The target is the head-tail connector protein from Phyllobacteriaceae.

Target sequence: MAEPVTLADLKLFARIDDDAEDALITALGVSAREFIEQATGHTFDETAPERAKLAIKGLTAHWFENRTPLGTIPENGPPLPMHVRSIIHQLTDWTKLGEPEPTP

Starting minibinder: PSVEEMLRILRRIARRFGVRISPFFLAFMVAFYLENPDLSGDEFLKRMEANFYGLPASPEDIKRIYDEFLREVEAQ

In silico complex, binder last:
Amino acid sequence: MAEPVTLADLKLFARIDDDAEDALITALGVSAREFIEQATGHTFDETAPERAKLAIKGLTAHWFENRTPLGTIPENGPPLPMHVRSIIHQLTDWTKLGEPEPTP
Amino acid sequence: PSVEEMLRILRRIARRFGVRISPFFLAFMVAFYLENPDLSGDEFLKRMEANFYGLPASPEDIKRIYDEFLREVEAQ
């Protein structure tokens, strides 16, 4: 199965213009996908909902931005961004509780 | 091995040693390997100590997890 978000997608989202961090961005992207899969109870491939792709991109970018030398890595990692947490709840609640899809 | 397989190997090793390491930090181990396949856990630890004020596990645990990861990847 193909990754729902490619390295090119991640770099475009984060507005990264060079290749210096490609290994790290790739590893963060795969790790973010796996984290969101476990958090929501779903598996994602290239057909994933756009909200899931946004959560993966957002989490990857957040982790990339918080890689600074002055940062402390807590045992559980950096706290999730609010918008990523919100998407996780949307994907989890909608499918697990049988609630109607919210309208915009 | 793929990035996904390397992350799986690292999670298994960390579990075997009873060490909780976040998926955020495991990604750094994979990235370091991809860029520096010849370097040991001592060099990984040095790189992480230069980039982070605090680490998610003891230096001894981080080093032995990374060195065991290298052994498993090289055995493939």
């Amino acid at each position: 199965m193909a990754e729902p978000v490619t390295l090119a997608d991640l770099k475009l989202f984060a507005r990264i213009d060079d290749d210096a961090e490609d290994a790290l961005i790739t590893a963060l992207g795969v790790s973010a996908r796996e984290f969101i899969e476990q958090a929501t109870g779903h598996t994602f491939d290239e057909t994933a909902p756009e909200r899931a792709k946004l959560a993966i991109k957002g989490l990857t970018a957040h982790w990339f931005e918080n890689r600074t030398p002055l940062g402390t890595i807590p045992e559980n990692g950096p706290p999730l961004p609010m918008h990523v947490r919100s998407i996780i709840h949307q994907l989890t609640d909608w499918t697990k509780l049988g609630e109607p899809e919210p309208t915009p | 091995p793929s990035v996904e397989e390397m992350l799986r190997i690292l999670r298994r090793i960390a579990r075997r040693f009873g060490v909780r390491i976040s998926p955020f930090f495991l990604a750094f181990m994979v990235a370091f390997y991809l860029e520096n396949p010849d370097l040991s856990g001592d060099e990984f630890l040095k790189r992480m100590e230069a980039n982070f004020y605090g680490l998610p596990a003891s230096p001894e645990d981080i080093k032995r997890i990374y060195d065991e990861f290298l052994r498993e990847v090289e055995a493939q």

Every effect described comes from assessing a modelled interface, so structures and outcomes alike are computed rather than measured.

What does Leu7→Arg + Gly54→Glu do to the starting binder, the initial template? Leu7, in helix 1, rests on target Val30 and Ser31, while loop residue Gly54 shares a backbone hydrogen bond with target Ile73. The predicted effect is strongly negative, and the mutant is dropped. It has no reliable placement on the target, perhaps because arginine brings charge into a close-packed site, though neither mutation is tested alone.

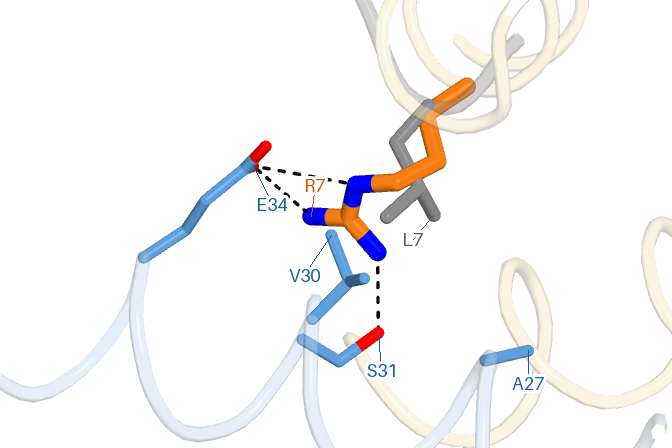
Leu7→Arg is shown with the old side chain gray, the new one orange, and target Ala27, Val30, Ser31 and Glu34 blue. These views use one predicted model apiece and draw its polar contacts as dashes; a bond that most other predictions lack is treated as absent in the text.

How does Arg20→Phe + Ala27→Lys fare? The binder's loop residue Arg20 grazes target Asn76, and its Ala27, in helix 2, sits against target Ala27 and Leu28. The pair has a large negative predicted effect. No trustworthy complex emerges; lysine is probably too long for the alanine's place.

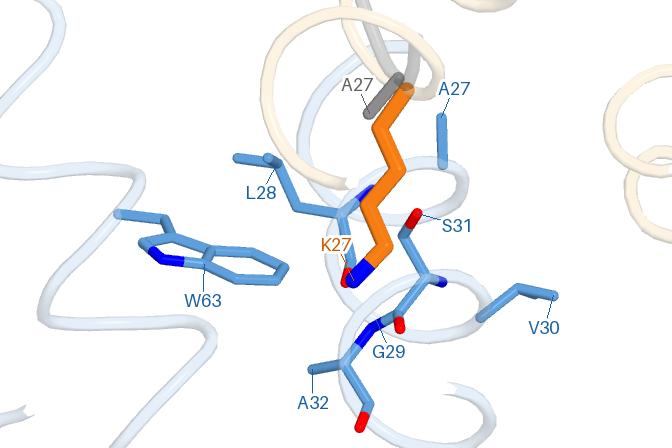
Ala27→Lys is overlaid on the template's pose, near target Ala27, Leu28, Ser31 and Trp63.

What about Arg20→Tyr + Ala31→Met? Binder Arg20 only brushes target Asn76, whereas Ala31, in helix 2, nestles against target Ala23 and Leu24. The prediction is sharply negative. The binder's position becomes uncertain, plausibly because methionine holds the two helices apart.

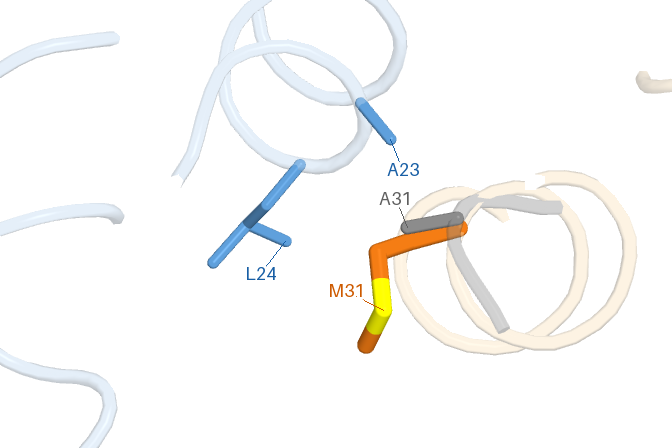
Ala31→Met appears beside target Ala23 and Leu24.

What follows from Leu7→Arg + Ala27→Leu? Binder Leu7 meets target Val30 and Ser31, and binder Ala27 meets target Ala27 and Leu28. Again the predicted effect is strongly negative. With no dependable pose to inspect, charge at position 7 and bulk at position 27 are both possible causes.

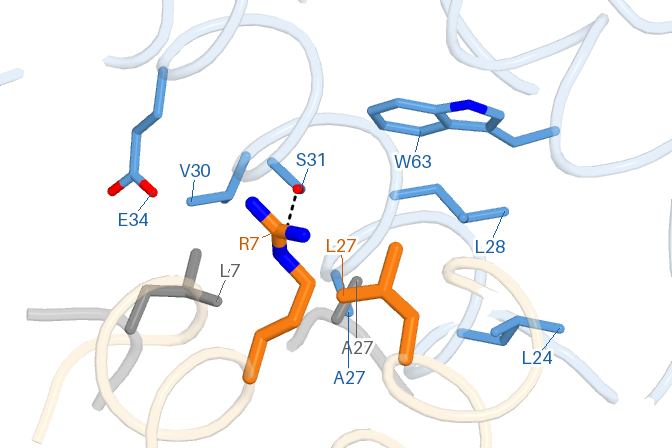
Leu7→Arg + Ala27→Leu is drawn with target Ala27, Leu28, Val30 and Ser31.

What happens with Ala31→Ile + Ala50→Trp? In the binder, Ala31 touches target Ala23 and Leu24, while Ala50, in helix 3, has no lasting partner on the target. A large negative effect is predicted. The mutant finds no convincing placement, and crowding by isoleucine seems likely, although the tryptophan could disturb the binder's own fold.

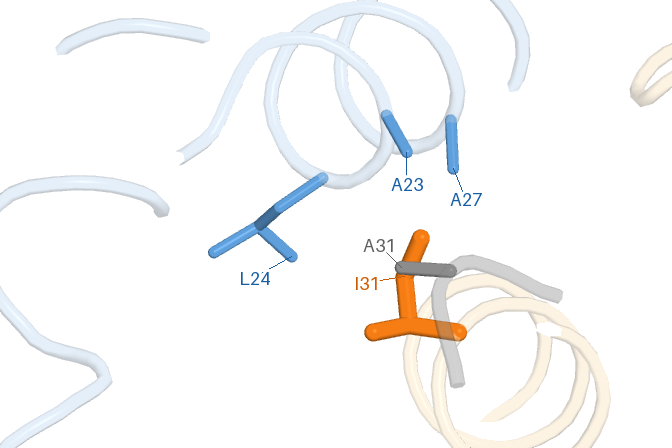
Ala31→Ile is shown with target Ala23, Leu24 and Ala27.

How does helix 2 respond to Phe28→Gln + Glu35→Thr? Its Phe28 lies on target Leu24 and Arg67, and its Glu35 on target Ala23. The predicted effect is about neutral, and the template stays. Both new side chains merely skim those partners, suggesting that close packing here is not essential.

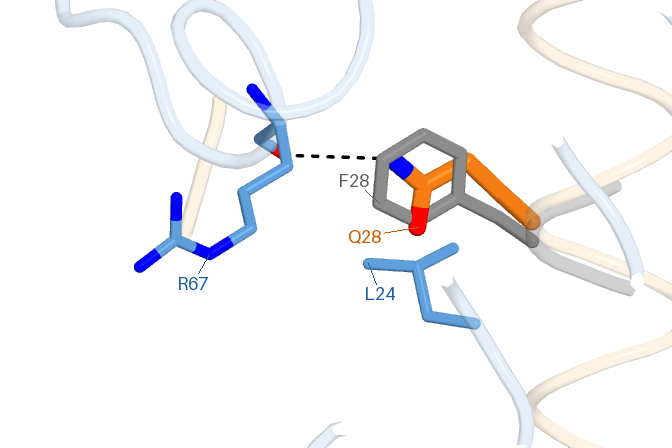
Phe28→Gln appears with target Leu24 and Arg67.

What comes of Phe24→Thr + Ala27→Lys? Binder Phe24, early in helix 2, contacts target Trp63, Arg67, Ile73 and Pro78; binder Ala27 faces target Ala27 and Leu28. The effect is predicted to be heavily negative. No clear arrangement results, which could reflect the lost aromatic surface, the long lysine, or both.

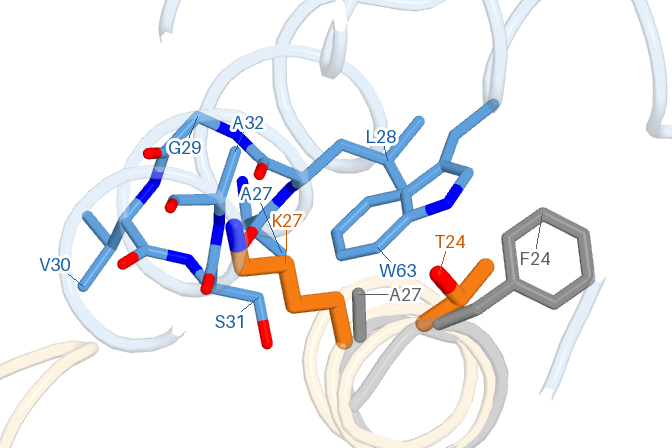
Phe24→Thr + Ala27→Lys is overlaid on the template's pose, with target Ala27, Leu28, Ser31 and Trp63.

What does Ala31→Val do alone? This binder alanine points its methyl group at target Ala23 and Leu24. The predicted effect is strongly negative. Just two extra methyl groups leave the binder without a credible pose. Valine also suits helices less well, but the methionine and isoleucine mutants make lack of room the likelier shared explanation.

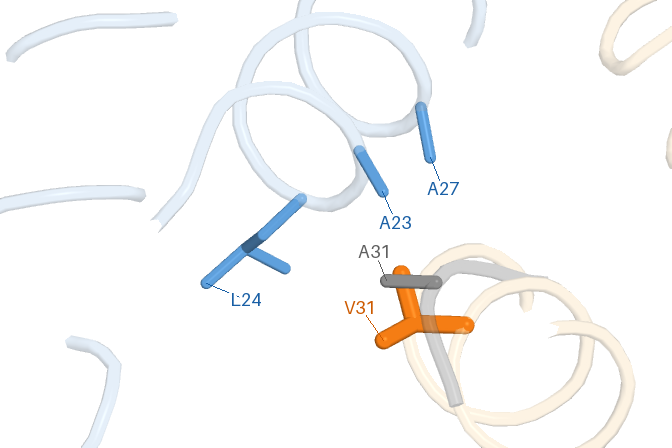
Ala31→Val is drawn beside target Ala23, Leu24 and Ala27.

And Tyr53→Arg? This binder loop tyrosine leans on target Leu70 and Gly71, with a backbone hydrogen bond to the latter. The predicted effect is positive, and the mutant becomes the template. Arginine keeps both packing partners and hydrogen-bonds to the backbone of target Leu70 instead, while binder Phe24 gains contact with target Asn66. A flexible hydrogen-bond donor may suit the accessible backbone of this target loop.

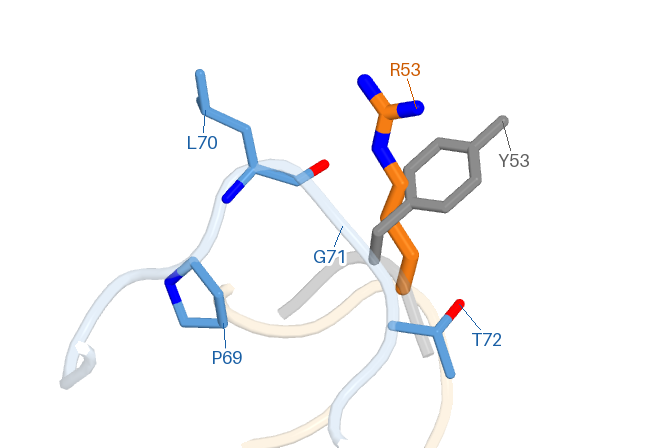
Tyr53→Arg is shown along target Pro69, Leu70, Gly71 and Thr72.

Where does Phe25→Leu + Phe52→Tyr lead? Binder Phe25, in helix 2, touches target Ile73, and loop residue Phe52 touches target Arg67, Pro69 and Ile73. Here the prediction is negative. Leu25 makes no steady contact, and Tyr52 retains only target Arg67. The binder also loses contacts with target Asn76 and Gly71 and a hydrogen bond to target Ser31. The added hydroxyl may fit poorly against the target loop, but its role is not isolated.

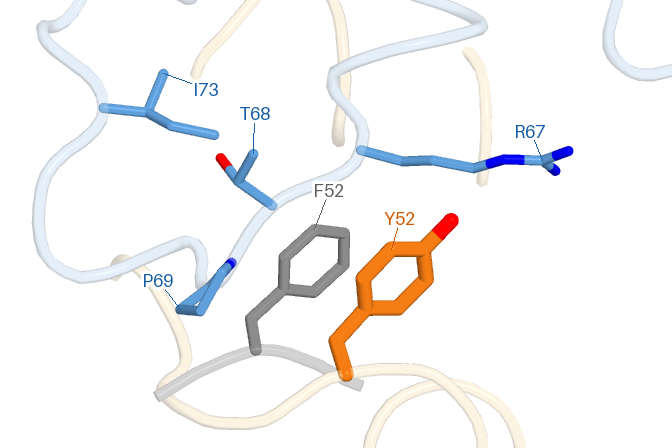
Phe52→Tyr appears with target Arg67, Thr68, Pro69 and Ile73.

What is the effect of Leu34→Ile? Binder Leu34, late in helix 2, rests on target Ala23. Essentially no change is predicted, so the template keeps leucine. Isoleucine makes the same contact, implying that either hydrophobic shape serves.

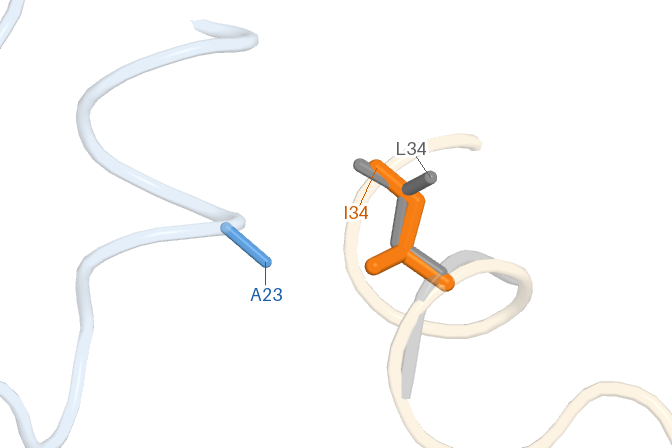
Leu34→Ile is drawn next to target Ala23.

How does Glu4→Ala + Phe25→Leu turn out? Binder Glu4, in helix 1, forms a salt bridge with target Arg33 but lies near the like charges of target Glu3 and Glu34; binder Phe25 meets target Ile73. A positive effect is predicted, and both mutations join the template. The pose shifts: Ala4 brushes target Val30, Arg33 and Glu34, and Leu25 settles on target Pro69. Binder Arg8 gains a salt bridge with target Glu34 and binder Pro56 reaches target Leu70, while contacts with target Asn66, Ile73 and Asn76 are lost. Relief of charge repulsion may outweigh the lost bridge, though leucine could contribute too.

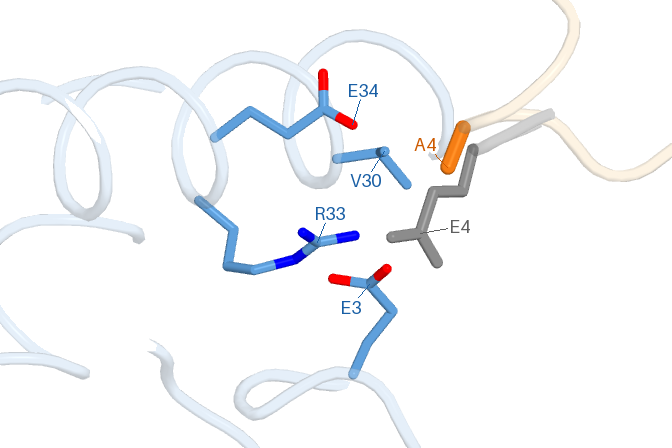
Glu4→Ala is shown with target Glu3, Val30, Arg33 and Glu34.

What does Phe28→Tyr + Phe52→Ile bring? Binder Phe28 now only grazes target Leu24, while binder Phe52 covers target Arg67 and Pro69. The predicted effect is negative. Tyr28 packs against target Leu24, but Ile52 keeps only target Pro69, and binder Leu34 leaves target Ala23. Together with the earlier tyrosine at position 52, this hints that an unsubstituted ring fits best, although both mutants carry a second mutation.

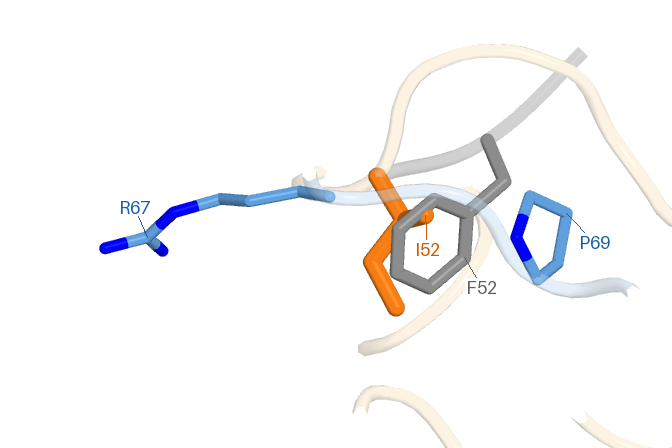
Phe52→Ile appears beside target Arg67 and Pro69.

What about Phe24→Leu + Leu55→Tyr? Binder Phe24 now lies against target Leu24, Leu28 and Arg67, and loop residue Leu55 skims target Leu70. The prediction comes out negative. In a shifted pose, the new leucine meets target Trp63 and Leu70, and the tyrosine meets target Leu70 and Gly71. Binder Arg8, Leu25 and Phe52 lose target Glu34, Pro69 and Arg67, respectively. The ring at position 24 may help set the whole binder's orientation.

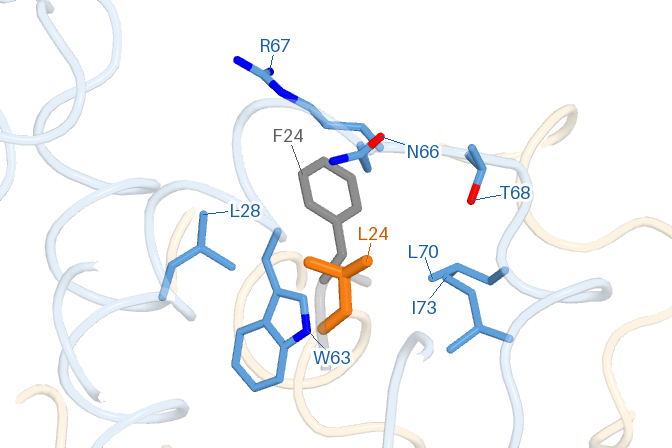
Phe24→Leu is drawn among target Leu28, Trp63, Arg67 and Leu70.

How does Arg8→Lys + Ala27→Leu compare? Binder Arg8 pairs with target Glu34, and binder Ala27 sits on target Ala27 and Leu28. The predicted effect is large and negative. No reliable complex is modelled. Since lysine preserves the charge, and every mutant enlarging position 27 fares similarly, leucine's bulk is the likelier cause.

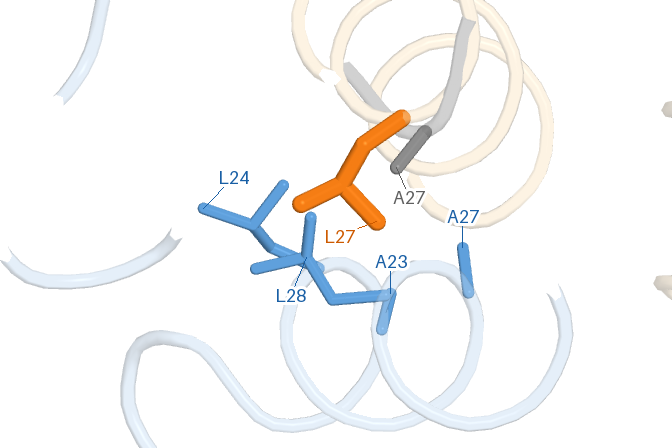
Ala27→Leu is overlaid on the template's pose, beside target Ala23, Leu24, Ala27 and Leu28.

What happens with Ile21→Leu + Gly54→Glu? Of these binder loop residues, Ile21 has no consistent target contact, and Gly54 lightly touches target Pro69 and Leu70. The predicted effect is positive, and both mutations are kept. Leu21 brushes target Pro69 and Gly71, and Glu54 lies on target Leu70, although binder Phe52 loses target Arg67. Extra surface against the target loop may explain the gain, with neither mutation isolated. Glutamate's acceptance here also points toward Leu7→Arg as the first mutant's problem, though the pose has since changed.

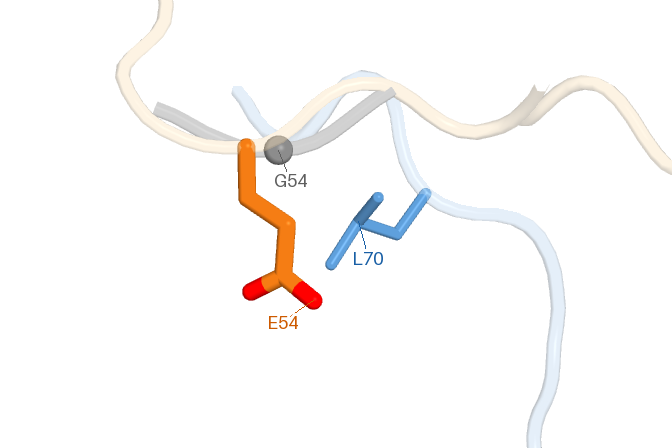
Gly54→Glu is shown beside target Leu70.

Which design is best overall? It is this last template, carrying Glu4→Ala + Ile21→Leu + Phe25→Leu + Tyr53→Arg + Gly54→Glu. Their predicted effect relative to the start is strongly positive, and the interface is modelled with confidence.

Final sequence: PSVAEMLRILRRIARRFGVRLSPFLLAFMVAFYLENPDLSGDEFLKRMEANFRELPASPEDIKRIYDEFLREVEAQ

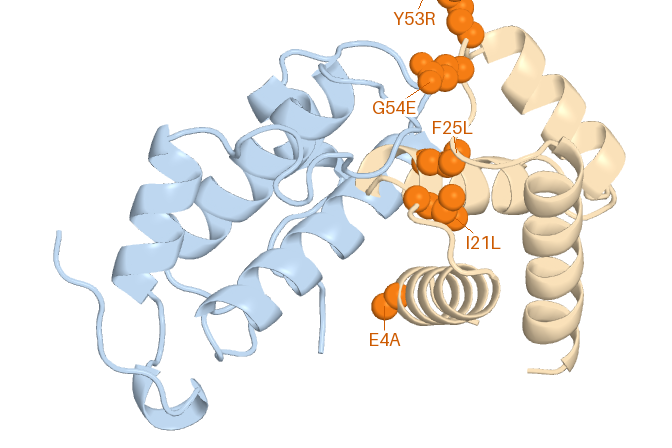
The final complex shows the target in pale blue and the binder in pale orange, with mutated side chains as orange spheres.

What, then, does this target want from a binder? Against the target helix spanning Ala23 to Glu34, the predictions favor alanine at binder positions 27 and 31, flanked by hydrophobic Val3, Leu7, Val30 and either leucine or isoleucine at 34. Near target Glu34, they favor binder Arg8 and Arg11 as salt-bridge partners and a small neutral residue at position 4. Binder Pro23 rests on target Trp63, and phenylalanine appears preferred at binder positions 24 and 52.

Along the target loop from Arg67 to Gly71, the favored binder hydrogen-bonds to the backbone through Ser22, packs through Leu25, Phe52, Glu54 and Pro56, and carries arginine at 53, the only mutation with a predicted benefit on its own. Binder positions 28 and 35 seem more forgiving. The predictions argue most clearly against larger side chains at 27 or 31 and, from paired mutations only, against arginine at 7 or replacing either of the two preferred phenylalanines.